# Mutating a nanobody against a Lactobacillus gigeriorum PRD domain-containing protein

A glutamate stood out on one helix of the target, a PRD domain-containing protein from Lactobacillus gigeriorum, where it paired with both an arginine and a lysine of the starting nanobody. All structures and binding changes described here were computed, not measured.

Target sequence: MVLLLSKNAKDLLEKIHDSSLYLKVISFVQGLIDKNQLEPTEIQEKVLVNHLIEMVGRAKNGTALEEVDPVIFSNVSNSSLELADKVVKYIEKNIGKLSESEKYVLSIHFENMIIN

Starting nanobody: QVQLQESGGGLVQAGGSLRLSCAASGRADYTLIVGWFRQAPGKEREFVAAIFPLSGRLKYVDSVKGRFTISRDNSKNTVYLEMNSLKPEDTAVYYCGAIVYTTDSGGKGSYHRYWGQGTQVTVSS

Structure prediction before any mutation:
Amino acid sequence: MVLLLSKNAKDLLEKIHDSSLYLKVISFVQGLIDKNQLEPTEIQEKVLVNHLIEMVGRAKNGTALEEVDPVIFSNVSNSSLELADKVVKYIEKNIGKLSESEKYVLSIHFENMIIN
Amino acid sequence: QVQLQESGGGLVQAGGSLRLSCAASGRADYTLIVGWFRQAPGKEREFVAAIFPLSGRLKYVDSVKGRFTISRDNSKNTVYLEMNSLKPEDTAVYYCGAIVYTTDSGGKGSYHRYWGQGTQVTVSS
Repeated sequence: MVLLLSKNAKDLLEKIHDSSLYLKVISFVQGLIDKNQLEPTEIQEKVLVNHLIEMVGRAKNGTALEEVDPVIFSNVSNSSLELADKVVKYIEKNIGKLSESEKYVLSIHFENMIIN
Repeated sequence: QVQLQESGGGLVQAGGSLRLSCAASGRADYTLIVGWFRQAPGKEREFVAAIFPLSGRLKYVDSVKGRFTISRDNSKNTVYLEMNSLKPEDTAVYYCGAIVYTTDSGGKGSYHRYWGQGTQVTVSS
């Protein structure tokens, strides 16, 4: 069962005039989650989908996420950073440029999906 | 806004123990990372220990494994660092740091990074 589109994410997408690019990014990320056998909880999916919606919005509008302090991300695994980089590159190819901070913030979502 | 306030630092002899507290106030819907970082004189701030609260995963830098324990009391909105078997090289200002997720009135989420003001830990030989 695909859980990336929660009721809260559906509400956010209903407010967006043209949601086609948002849905393409969400589907791309769902593919990464499936291929990498990640098992997000419902809360993790809700937070991720909200983040992806905002991320696509920034790419469309040419706005930038604030620069991050890299030390707070120093314990994020290389695998989480690589997944985040794939999403950033997908968005940059299809929508618009994103700041370097986007990779680091998104990687937290993948890092939280790692089973202990 | 979230505010982080550290306490519990001080001067201790090598081999001793301290417990640091990081009290959080303000509104956040979810905490994505919360943890402890330290900065010794003339050095850059470095990671010590963190919690990823959505999974419960704990992480430590190798030099403190087995000596330090991070924990969280959700009822008090407080994160702790229990420091045992302290060494002079643990001397530093200890900072609480967090990445939080909040929603505005329209339901749009955003990420915010917060640092506390720090608490001094001094371990004498």

Numbering runs sequentially along each chain, not by an antibody scheme, and residues belong to the nanobody unless marked as the target's. Each mutant was built on and compared with the baseline, the best design up to that point.

## Y30K and S55Q

Y30 in CDR1 lay against target I43 and V47, and S55 in CDR2 against target N112. Predicted binding was far weaker, and the starting design remained the baseline. The mutant could not be placed reliably on the target, so no contacts explained the loss.

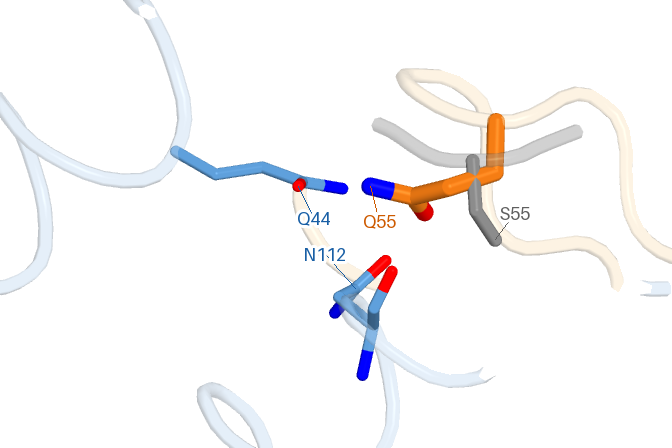
S55Q overlaid on the earlier pose near target Q44 and N112, with the old side chain gray, the new one orange and target residues blue. Throughout, dashed lines are the polar contacts of just the one model drawn; some don't hold up in repeat predictions, and the text doesn't count them.

## I99F and G106E

In CDR3, I99 touched target I72, F73 and I108, while the G106 backbone hydrogen-bonded to target K15. This mutant scored above the baseline and replaced it. F99 rested on target F73 and V105, whereas E106 only grazed target K15. The larger ring may have filled this hydrophobic patch better, though neither mutation was tested alone.

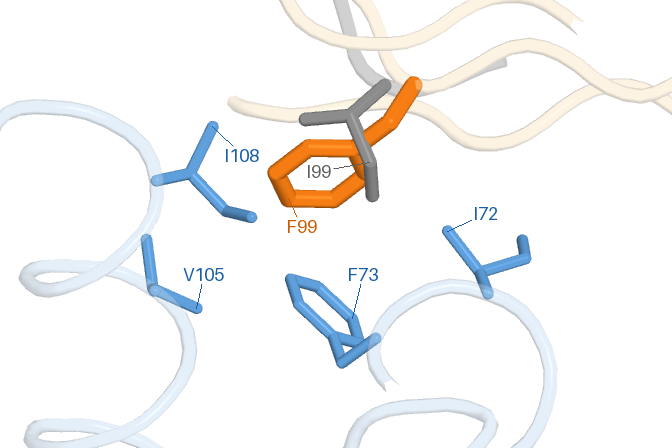
I99F among target I72, F73, V105 and I108.

## A50Y and R57Q

In CDR2, A50 just reached target N75, and R57 held target E111 through a salt bridge and a hydrogen bond to its backbone. The mutations were predicted to impair binding and were dropped. Y50 made only glancing contacts, and Q57 lay against target I114. Losing the charge pair was a likely cost.

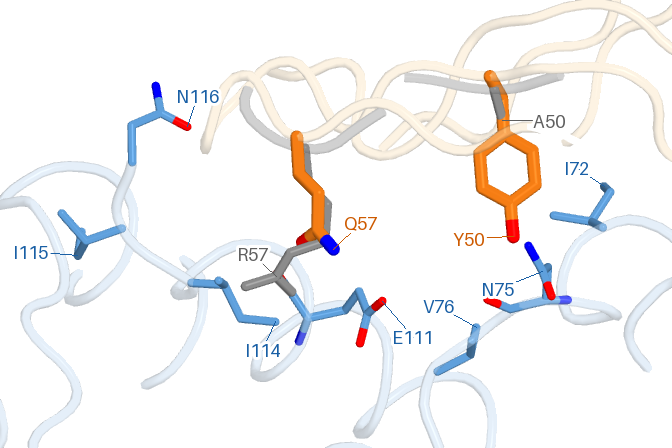
R57Q and A50Y with target I72, N75, V76, E111 and I114.

## F52N and F99M

F52 in CDR2 spanned target N75, V76, E111 and N112, and F99 touched target F73 and V105. The mutant scored far below the baseline. N52 hydrogen-bonded to target N112, and M99 met target V68 and F73. A small amide and a flexible chain probably could not replace the broad packing of the rings.

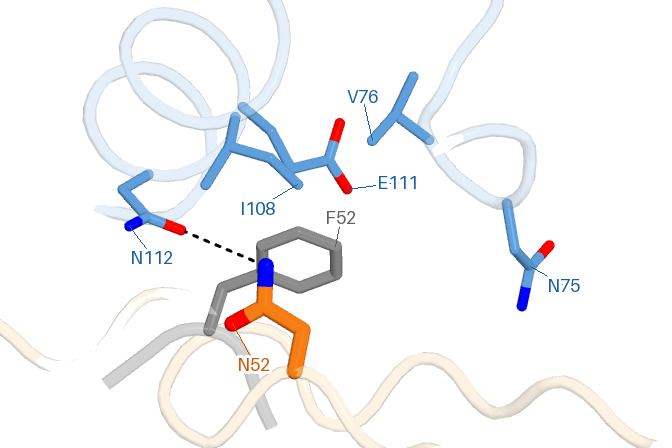
F52N beside target N75, V76, E111 and N112.

## L54I and R57E

L54 in CDR2 nestled against target Q44 and N112, bonding to both through its backbone, while R57 paired with target E111. These mutations were predicted to weaken binding. I54 kept most of leucine's contacts, but E57 put a negative charge beside target E111, suggesting repulsion where there had been attraction.

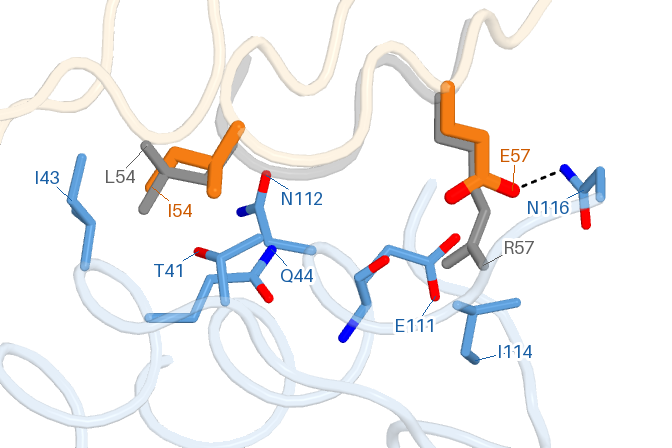
R57E and L54I near target Q44, E111 and N112.

## Y30H and F52M

Y30 covered target I43 and V47, and F52 reached from target N75 and V76 across to target E111 and N112. The pair was predicted to be strongly deleterious. H30 retained only target V47, and M52 only target E111 and N112. Reduced packing may have loosened CDR2, since L54 also lost its backbone hydrogen bonds.

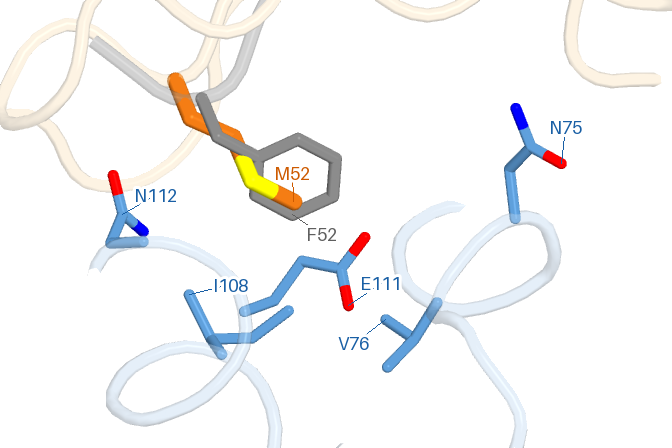
F52M with target N75, V76, E111 and N112.

## L32I and Y101K

L32 in CDR1 touched target I108 and bonded through its backbone to target N112; Y101 in CDR3 leaned on target V47. Predicted binding fell sharply. K101 gained a salt bridge to target E54, but I32 lost the backbone bond. Branching close to the main chain may have disturbed CDR1 more than the new charge pair could offset.

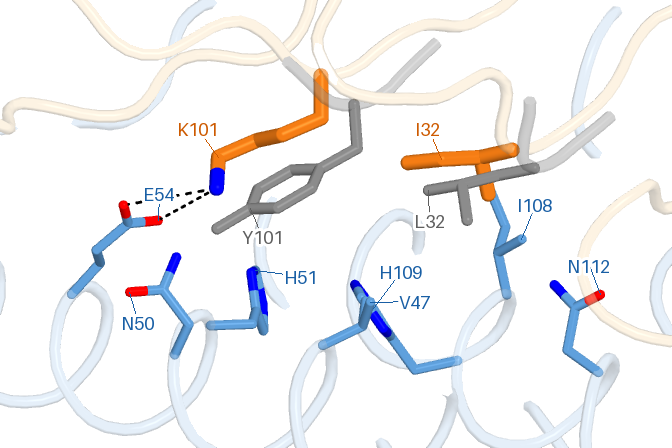
L32I and Y101K with target V47, E54, I108 and N112.

## Y101R and T103V

Y101 lay on target V47, and T103, also in CDR3, brushed target N50. Predicted binding was stronger, and both mutations entered the baseline. R101 formed a salt bridge with target E54 and a hydrogen bond with target N50, while V103 had no lasting contact. Arginine's ability to engage both polar residues was a plausible reason, although V103 could have contributed indirectly.

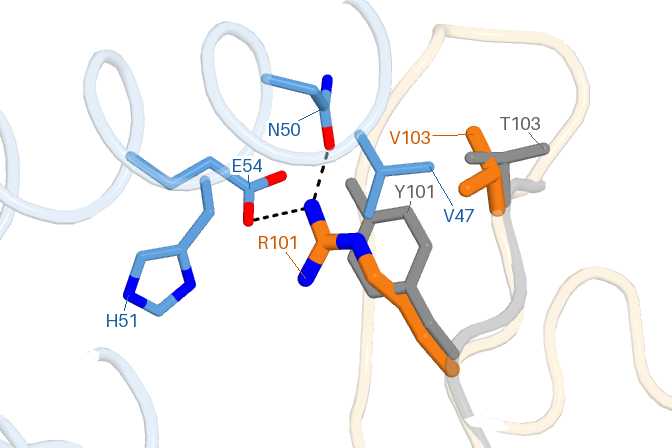
Y101R and T103V near target V47, N50, H51 and E54.

## G107P and Y111F

In CDR3, the G107 backbone bonded to target N50, and Y111 hydrogen-bonded to target H51 and H109. The mutations were predicted to impair binding severely. F111 still lay against the histidines but bonded to neither, and P107 had no stable contact. The missing hydroxyl, proline's constraint on the loop, or both could have been responsible.

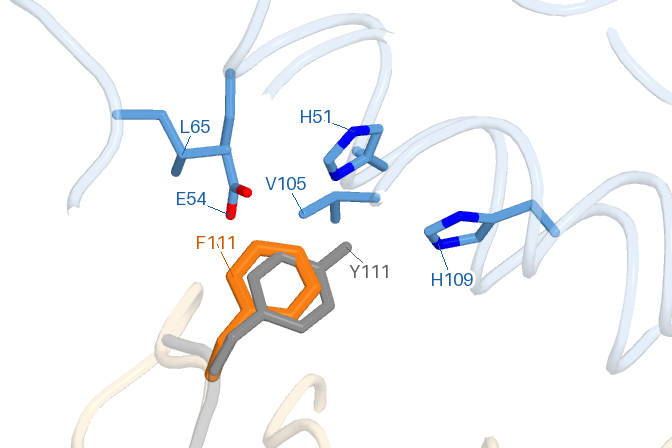
Y111F among target H51, V105 and H109.

## R57W and K59I

R57 and its CDR2 neighbor K59 both formed salt bridges with target E111, and K59 also bonded to the backbone of target N75. This mutant scored far below the baseline. The nanobody shifted, with W57 against target N75, V76 and I115, and I59 against target N75. Removing the positive charges probably released an anchor at target E111.

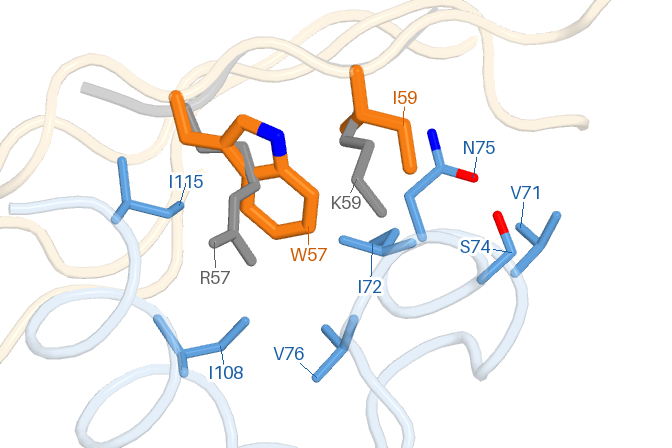
R57W and K59I near target N75, V76 and I115, with the old binder overlaid on the new pose.

## L32Y and G97A

L32 sat against target I108, and G97 in CDR3 scarcely reached target I72. Predicted binding was much weaker. Y32 kept leucine's contacts and added target H109, A97 made no persistent contact, and S55 lost its hydrogen bonds to the target backbone. The bulkier ring may have displaced CDR2, but the contacts gave no clear cause.

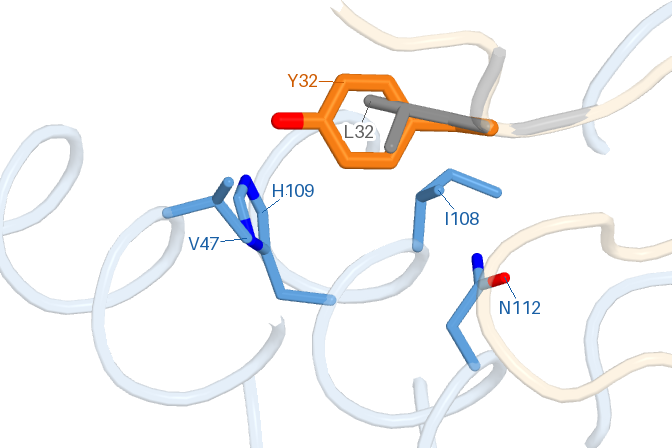
L32Y beside target V47, I108, H109 and N112.

## F99I and R101Y

These mutations restored the starting residues where F99 touched target F73 and V105 and R101 engaged target N50 and E54. The reversal was predicted to be deleterious. I99 met target I72 and F73, and Y101 bonded to target N50 without the salt bridge. Because E106 and V103 remained, the result supported a benefit from F99 and R101 as a pair.

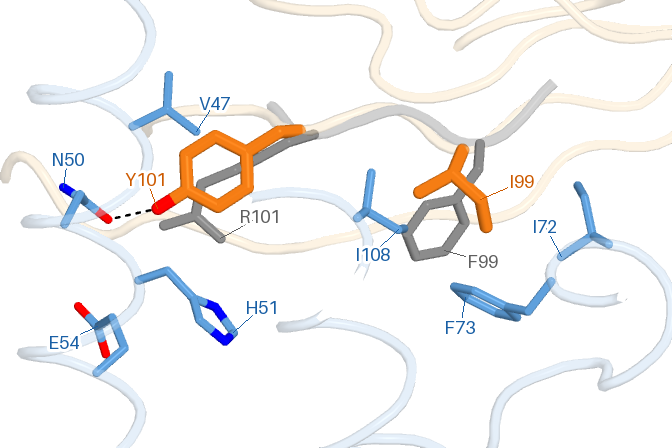
R101Y and F99I with target N50, E54, I72 and F73.

## I33T and S55D

I33 in CDR1 contacted target I72 and I108, while S55 hydrogen-bonded to the backbone of target E111 and N112. The mutant scored far below the baseline. No dependable binding arrangement emerged, so repulsion between D55 and target E111 remained only a conjecture.

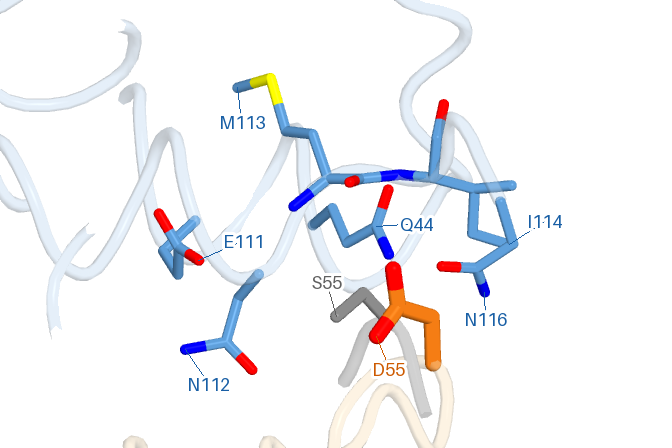
S55D overlaid on the earlier pose near target E111, N112 and M113.

## R101N and G107S

R101 linked target N50 and E54, and the G107 backbone also bonded to target N50. The mutations were predicted to weaken binding greatly. S107 preserved its backbone bond, but N101 merely skimmed target V47. Short and neutral, asparagine seemed unable to stand in for arginine.

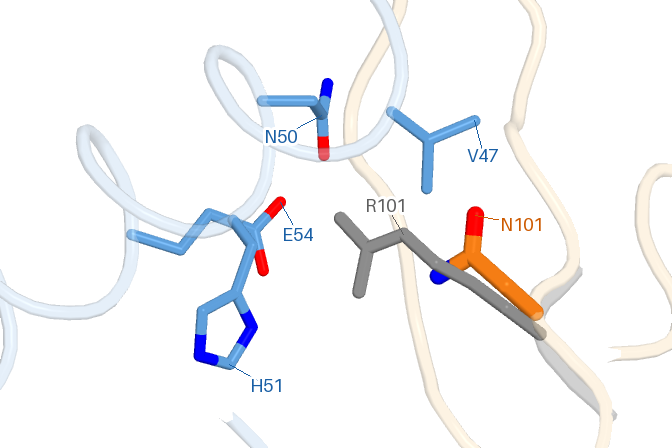
R101N near target V47, N50, H51 and E54.

## Y30F and L32S

Y30 rested on target I43 and V47, and L32 on target I108. Predicted binding was far weaker than the baseline's. The modelled placement was too uncertain to interpret. Serine may have removed needed hydrophobic bulk, but a role for the Y30 hydroxyl could not be excluded.

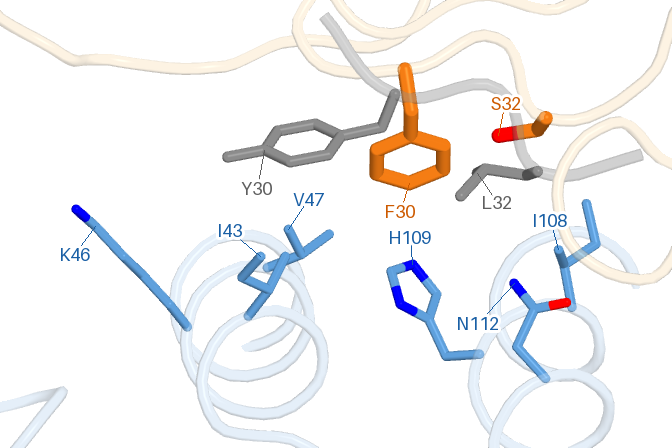
Y30F and L32S with target I43, V47, I108 and N112.

## Y30R and G107R

Y30 covered target I43 and V47, while G107 bonded through its backbone to target N50. Together the arginines were predicted to be strongly deleterious. R30 kept only target V47, and R107 traded the backbone bond for faint contacts with target L12, N50 and E54. Charge may have suited the hydrophobic patch poorly, and bulk may have strained the CDR3 loop.

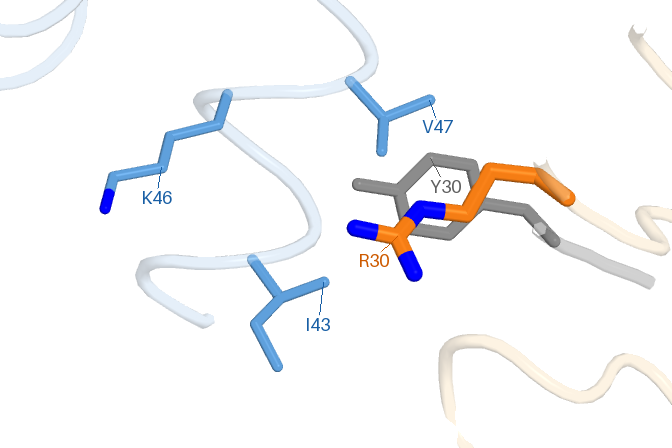
Y30R beside target I43, K46 and V47.

## I33Q and R113T

I33 touched target I72 and I108, and R113 in CDR3 formed a salt bridge with target D69. The mutations were predicted to improve binding and were kept. Q33 hydrogen-bonded to target N75 and the backbone of target I72, while T113 settled against target D69 and I72. The new bonds and packing apparently outweighed the lost salt bridge, though each mutation's share was unresolved.

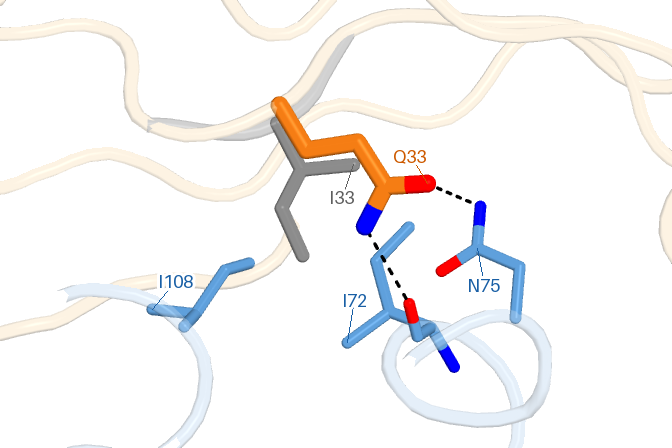
I33Q with target I72, N75 and I108.

## The final design and what the target favored

The last mutant was the best overall and scored far above the start, with a confidently predicted interface. It carried I33Q, I99F, Y101R, T103V, G106E and R113T.

Final nanobody: QVQLQESGGGLVQAGGSLRLSCAASGRADYTLQVGWFRQAPGKEREFVAAIFPLSGRLKYVDSVKGRFTISRDNSKNTVYLEMNSLKPEDTAVYYCGAFVRTVDSEGKGSYHTYWGQGTQVTVSS

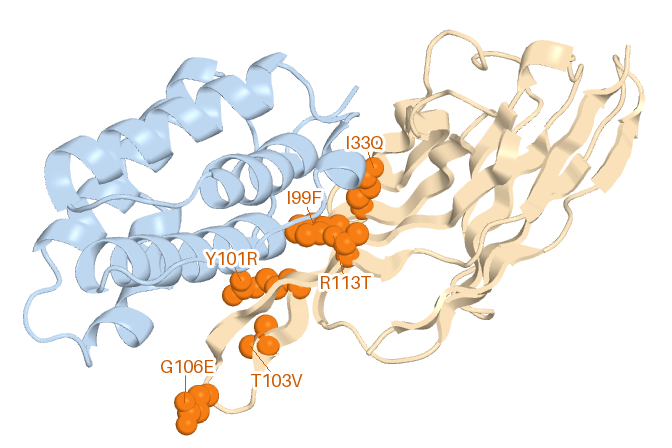
The final complex, with the target pale blue, the binder pale orange and side chains that differ from the start as orange spheres.

The predictions favored an aromatic center: F99 on target I72, F73, V105 and I108, F52 between target N75 and N112, and Y111 with its hydroxyl available to target H51 and H109. Framework F37 and W115, never mutated, covered target V71 and I72.

Around that center, they favored long, positive side chains, with R57 and K59 at target E111 and R101 at target E54. Target D69 did not appear to need a positive partner when compact T113 came with hydrogen-bonding Q33.

Mutations came in pairs, so individual preferences remained inferences. Still, every mutant that replaced Y30, L32, F52, S55, R57 or G107 scored below its baseline. The predictions favored keeping tyrosine and leucine for CDR1 packing and small residues at positions 55 and 107, and avoiding acidic side chains near target E111 or the loss of the central aromatic rings.